Researcher: The target is a LysM domain-containing protein from Bacteroidota: MNLIEHKIWLLCIAFLFFTGCNNDIIQEIDEPLSIKFEVYYTLRGDTLPDIGAKVFAYYNINQSDILDYNINNDGSLINTNKSTSIIYPDTQNKIEETGKFTLIPPKGTESLLVIIWSDFYKDRDLKSLFTEYDFYYHGADQSVKLYFMEKNHGIE

The starting design is an 85-residue minibinder: MEELRLLLDEEEREILREYSKRGLPFGVELIEANNRRWLLVWSRKFDDEDVEKLQEFAEELADALGFNRWAMAEDPDLIKVKIYA

Backbone model:
């Protein structure tokens, strides 16, 4: 009984040394990641696909990297303090009839910023309605539903 | 609510204090970024009823403050609403 317990202890220790260091980070980096978007607008209680909504993706960028940037509706990000500092989107897509879109970033992407511009609630002379979403990879497919809303009263 | 730094008039600030005194049902933060200001209302999600409750609270708060534009993001674990001033 005692000899068997010591051998079990030694095997557990050796197993931890050999298995704990090698696999987790590399496998997460190697797995493809898909991010499923659903983009809607809400009007008077109805929820409808925001057809024509623009989806801009920025690889290896997150919201904290762009706090001092102006966000433009063509997807360009321009530093407020240095107008020659410009970030362009890596991809640009539009939402179609289903309201659904799937993004598959390149292998090895560690973080992802997505900026989505509503087509239904766009306003060329005032503020355009958009939002941003950060994705951090944790080894699983991700999904997000986005809803744009605006009070319809007071068109003026 | 101590960190809400929106340019609010005295009535609007009093409204936020009243909500804060009742105990906020969801997280509320002021965000200043990208040459914009907004309120972030957020919660960890437990079920679809929590999403509906957060939407109702965010809409009530926006109406009380006179803000008229929202964007909501929902994933399996978290919901966020951005309310634009």

Where do they meet?

Modeller: The binder's third strand pairs, backbone to backbone, with the target's Lys145 to Lys151. Binder side chains reach the target's Leu129 to Tyr133, and a loop meets its Ile66 to Ile71. All structures and binding outcomes here are computed, not measured. Each round applies replacements to the template, the best design so far.

Researcher: Is the L4F, M72K variant a stronger binder?

Modeller: No, it is predicted to be far weaker, with no reliable placement. Leu4, in the binder's first helix, has no lasting target contact. Met72, on the pairing strand, rests against the target's Tyr147. A charged lysine may suit that spot poorly, though Phe4 could also contribute.

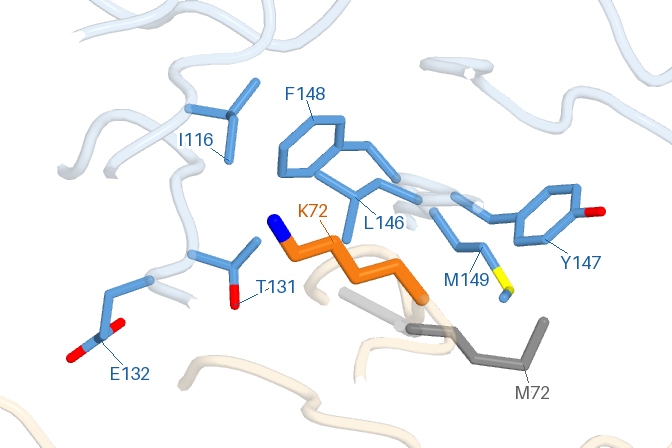
M72K overlaid on the template's pose near target Tyr147, with the old side chain gray, the new orange and target residues blue. Only one of the repeated predictions is pictured each time, with dashes for its possible hydrogen bonds; the text goes by what most predictions agree on, which may be fewer bonds.

Researcher: Would Q55D with D75N bind more weakly or more strongly?

Modeller: Much more weakly, most likely, and the pose is uncertain. Gln55, in the third helix, only grazes the target's Met149, while Asp75, on the pairing strand, hydrogen-bonds to the target's Tyr133. Asparagine could also make that bond, so the contacts don't explain the loss.

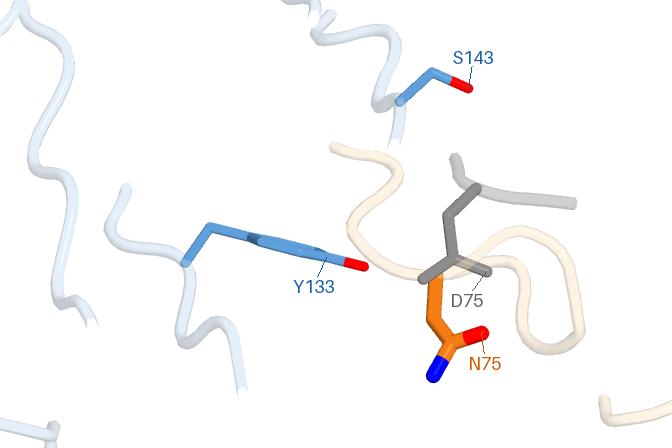
D75N overlaid on the template's pose, beside target Tyr133 and Ser143.

Researcher: What is the expected outcome of A33S with A85G?

Modeller: Binding is likely impaired. In the first strand, Ala33 leans on the target's Leu67; serine hardly reaches it, and neighboring Asn34 loses its backbone hydrogen bond there. At the binder's tail, glycine gives up a faint contact with target Lys127. A polar hydroxyl may be a poor partner for leucine.

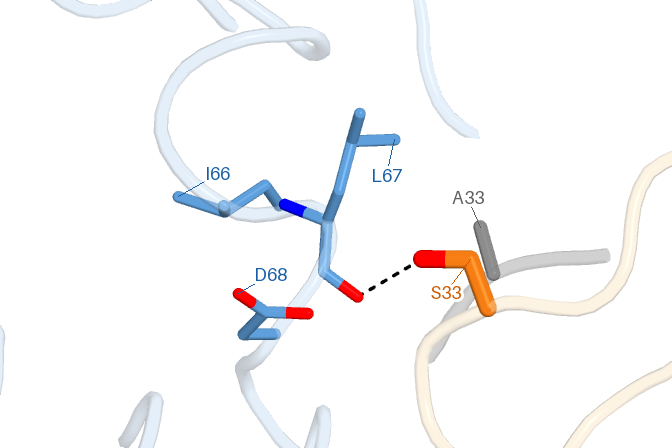
A33S beside target Ile66, Leu67 and Asp68.

Researcher: Would D63E with K82R count as affinity maturation?

Modeller: No, predicted affinity erodes sharply, and no dependable pose emerges. Asp63, in the third helix, forms a salt bridge with the target's Lys151, as does Lys82, in the fourth strand, with the target's Glu132. Both charges are preserved, so side-chain length or shape may matter.

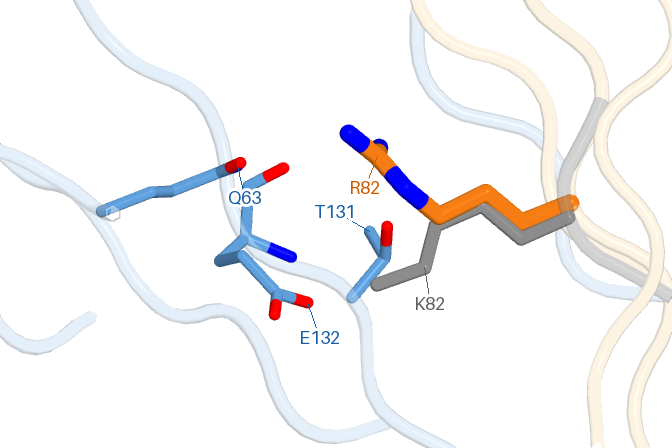
K82R overlaid on the template's pose, near target Gln63, Thr131 and Glu132.

Researcher: Will N34Q with D63Y let the binder engage more strongly?

Modeller: No, far less strongly in the prediction, which cannot settle on a placement. From its loop, Asn34 hydrogen-bonds to the target backbone at Ile66 and Tyr69. Glutamine's extra carbon may misplace the amide, and tyrosine lacks Asp63's charge for target Lys151. Either could be responsible.

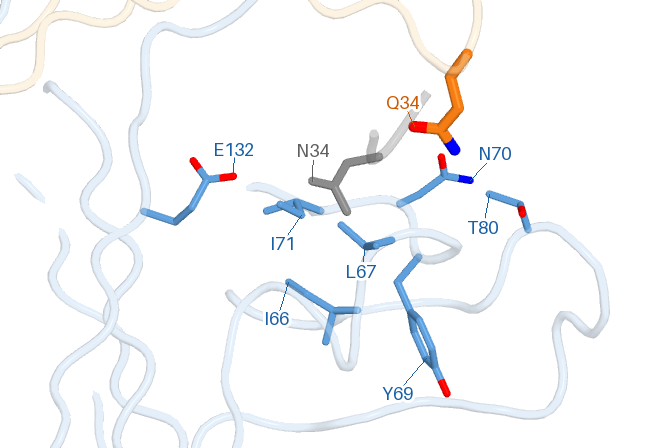
N34Q overlaid on the template's pose, near target Ile66, Leu67, Tyr69 and Ile71.

Researcher: Consider Y84L with A85Q. Does that raise, lower or preserve binding?

Modeller: It lowers predicted binding greatly, leaving the pose in doubt. Tyr84, in the fourth strand, lies against the target's Leu129 and hydrogen-bonds to the backbone of target Phe130. Leucine has neither ring nor hydroxyl, a plausible cost, although the larger Gln85 near target Lys127 may share the blame.

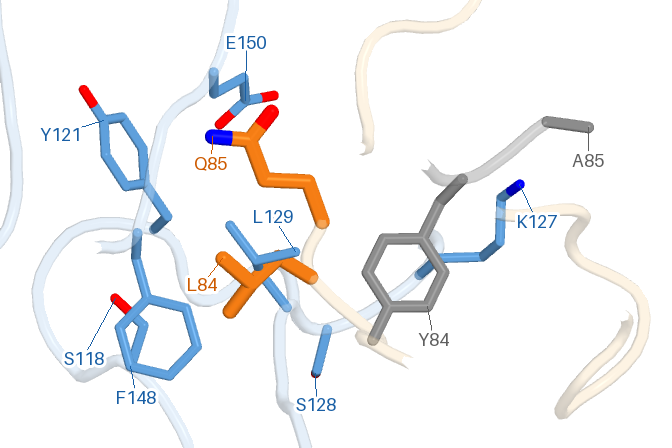
Y84L and A85Q overlaid on the template's pose, near target Lys127 and Leu129.

Researcher: Is the N34W, D75F variant a stronger binder?

Modeller: Yes, it is predicted to be stronger. Trp34 gives up some of asparagine's hydrogen bonds but keeps the one to target Ile66, and spreads across the target's Gln63, Ile66, Leu67, Ile71 and Glu132. Phe75 trades aspartate's hydrogen bond for packing against target Tyr133, Phe135 and Val144. Both rings probably help by covering hydrophobic surface, though their shares cannot be separated. This becomes the template.

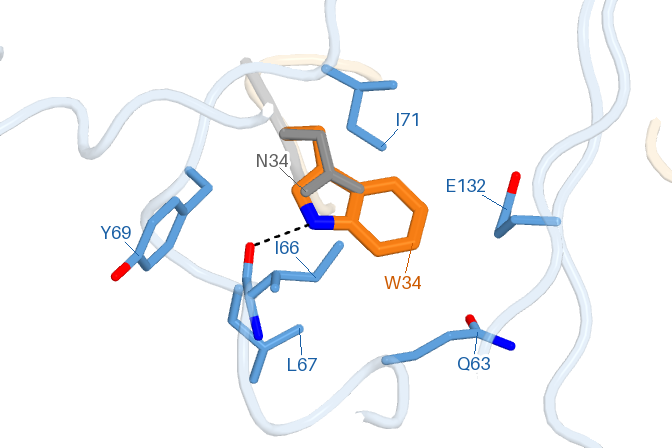
N34W among target Gln63, Ile66, Leu67, Ile71 and Glu132.

Researcher: Would R69F with A73F weaken or strengthen binding?

Modeller: Weaken it considerably, most likely, with no trustworthy pose. Both sit on the pairing strand. Arg69 hydrogen-bonds to the backbone of target Lys127, which a phenyl ring cannot do. Ala73 sits against target Tyr133, where a ring may not fit.

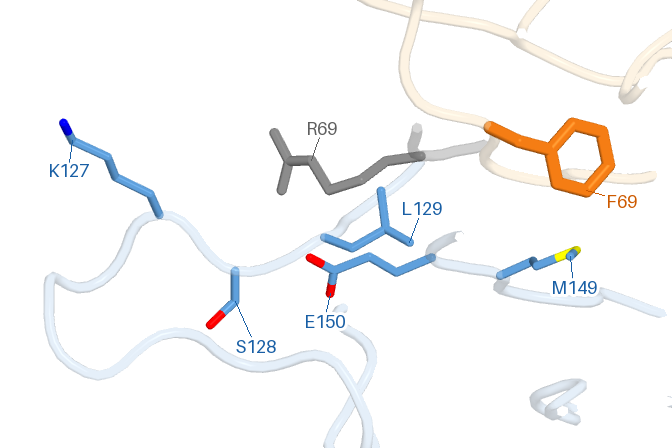
R69F overlaid on the template's pose, near target Lys127, Leu129 and Glu150.

Researcher: What is expected of N68F with K82L?

Modeller: Binding is likely impaired. Loop residue 68 keeps its backbone bond to target Lys151. Leu82, however, loses lysine's salt bridge to target Glu132 and hydrogen bond to Thr131, touching the target's Ser128 instead. The binder shifts and Trp34 leaves target Gln63 and Ile66, suggesting that the lysine helps hold the alignment.

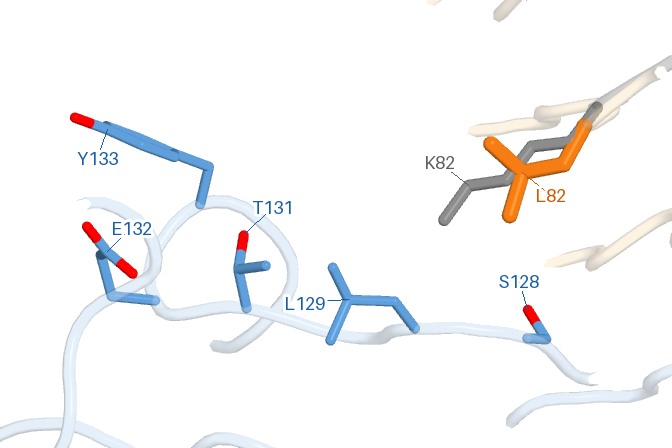
K82L near target Ser128, Thr131 and Glu132.

Researcher: Does A71L with E74D mature affinity?

Modeller: No, modelled affinity erodes. On the pairing strand, Ala71 fits against target Thr131 and Phe148. Leucine keeps Phe148 but meets the target's Ser128 and Leu146 as the binder moves. Asp74 retains the backbone bond to target Lys145 but loses glutamate's packing there and its hydrogen bond to target Tyr147. Crowding at 71 or shorter reach at 74 could explain it.

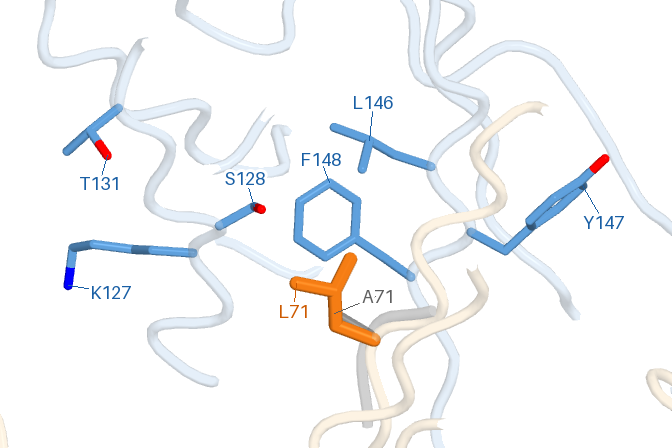
A71L near target Ser128, Thr131, Leu146 and Phe148.

Researcher: Will E59D with F75Q engage the target more strongly?

Modeller: No, much less strongly, by the prediction. In the third helix, Asp59 gains a salt bridge to target Lys151 that Glu59 lacks. But Gln75 loses the target's Tyr133 and Phe135, touching Phe130 and Val144 in a shifted pose. The new charge pair seemingly cannot offset the lost aromatic packing.

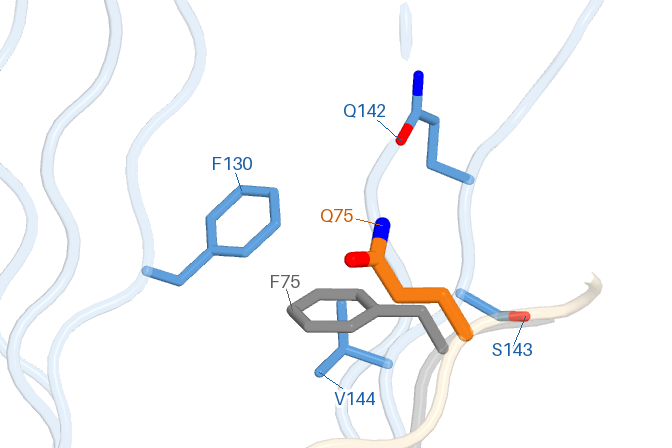
F75Q near target Phe130 and Val144, with the template overlaid on the new pose.

Researcher: Consider F67W with W70I. Is binding raised, lowered or preserved?

Modeller: Raised, according to the prediction. Loop residue Phe67 has no lasting target contact, and tryptophan only brushes target Lys151. On the pairing strand, Ile70 keeps Trp70's backbone bond and packing with target Met149 and adds contact with Lys151. The binder's Glu59 now touches that methionine and forms a salt bridge with that lysine. Isoleucine favors strands and may leave Glu59 more room, though neither replacement is tested alone. Both join the template.

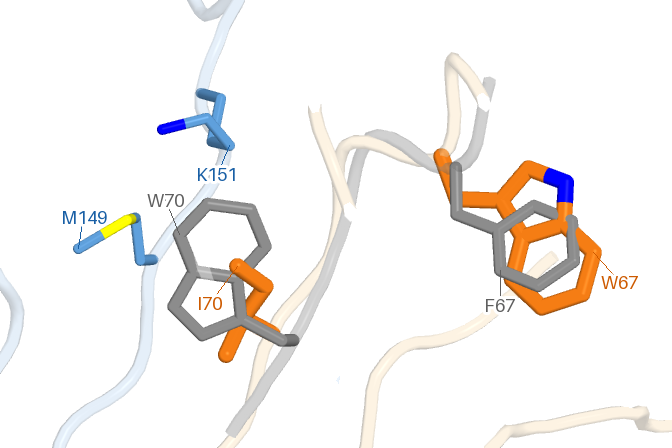
W70I and F67W beside target Met149 and Lys151.

Researcher: Would W34D with A71I bind more weakly or more strongly?

Modeller: More weakly, most likely. Asp34 holds none of tryptophan's target contacts, as might be expected of a small, charged group beside hydrophobic residues. Ile71 keeps target Phe148 but loses Thr131, and the binder shifts, perhaps partly through crowding.

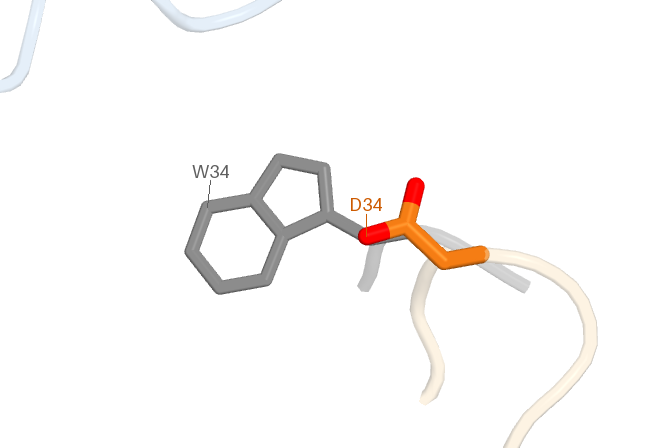
W34D with the template overlaid on the new pose, with no target residue close enough to draw.

Researcher: What is the expected result of A73I with E74D?

Modeller: Likely impaired binding. Ile73 meets the target's Phe130 and Leu146 instead of Tyr133, and Asp74 again loses packing against target Lys145. The binder slides, pulling Trp34 off target Ile66 and Leu67. Position 73 may have little room to spare, but the shortened 74 clouds that reading.

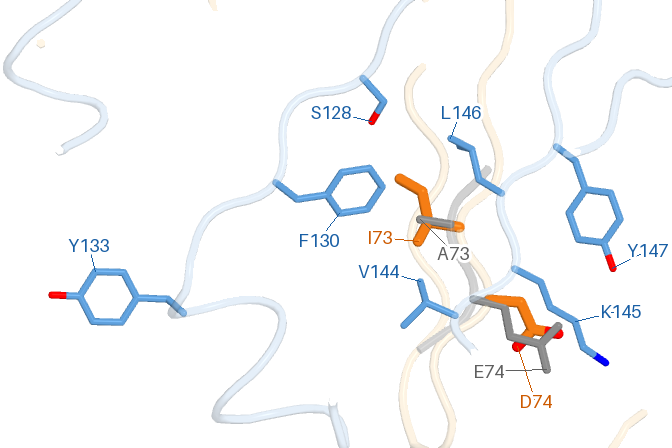
A73I and E74D near target Phe130, Tyr133, Lys145 and Leu146.

Researcher: Would I70V with A73V be an affinity-maturing change?

Modeller: No, predicted affinity falls steeply. Val70, a carbon smaller than isoleucine, keeps target Met149 but loses Lys151. Val73 swaps target Tyr133 for Phe130, and Trp34 is displaced again. Every enlargement of Ala73 has accompanied a loss, which points to a tight fit, though Val70 may contribute.

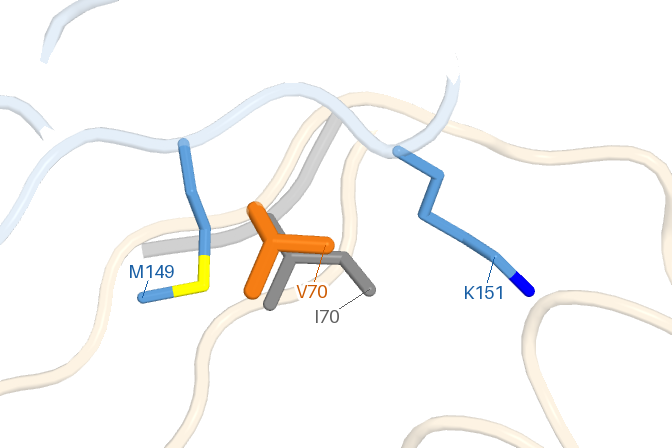
I70V beside target Met149 and Lys151, with the template overlaid on the new pose.

Researcher: Will W38N with N68W make the binder engage more strongly?

Modeller: No, less strongly, as modelled. In the second strand, Trp38 skims target Glu132, and asparagine loses that touch. Trp68 keeps the backbone bond to target Lys151 and adds packing on the target's Glu150, Lys151 and His153. Yet the pose shifts, taking Trp34 off target Ile66 and Leu67, which may outweigh the gain.

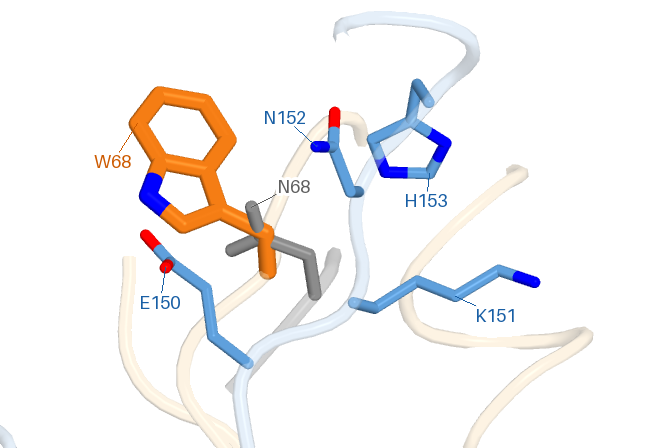
N68W beside target Glu150, Lys151 and His153.

Researcher: Which design is best overall?

Modeller: The one carrying N34W, F67W, W70I and D75F. It is predicted to bind far better than the start, with a confidently modelled interface: MEELRLLLDEEEREILREYSKRGLPFGVELIEAWNRRWLLVWSRKFDDEDVEKLQEFAEELADALGWNRIAMAEFPDLIKVKIYA

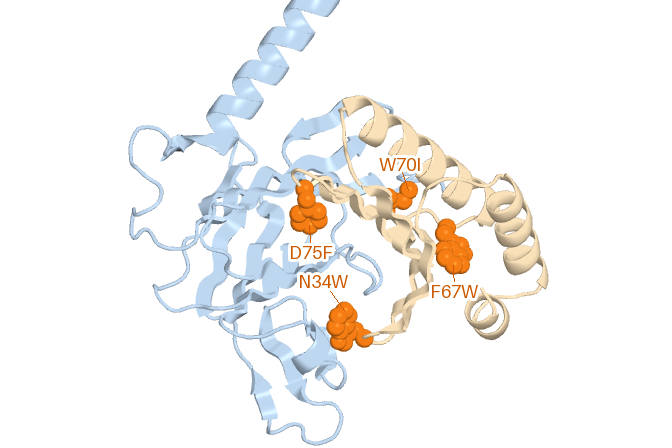
The final complex, with the target pale blue, the binder pale orange and the changed side chains as orange spheres.

Researcher: What does this target want from a binder?

Modeller: The predictions favor a strand paired along the target's Lys145 to Lys151, with small alanines at binder positions 71 and 73, Met72 against target Tyr147, Glu74 against target Lys145 and Ile70 against target Met149. They favor aromatic rings around it: Trp34 on the target's Ile66, Leu67 and Ile71, Phe75 on its Tyr133, Phe135 and Val144, and Tyr84 on its Leu129. For polar contacts, they favor Lys82 at target Glu132, Glu59 and Asp63 at target Lys151, and Arg69 reaching the target backbone.

They disfavor bulk at 71 and 73, polar substitutes for the rings at 34 and 75, and new contacts that come with a shifted pose. Even charge-preserving swaps appear risky. Because the replacements come in pairs, each single-position preference remains an inference.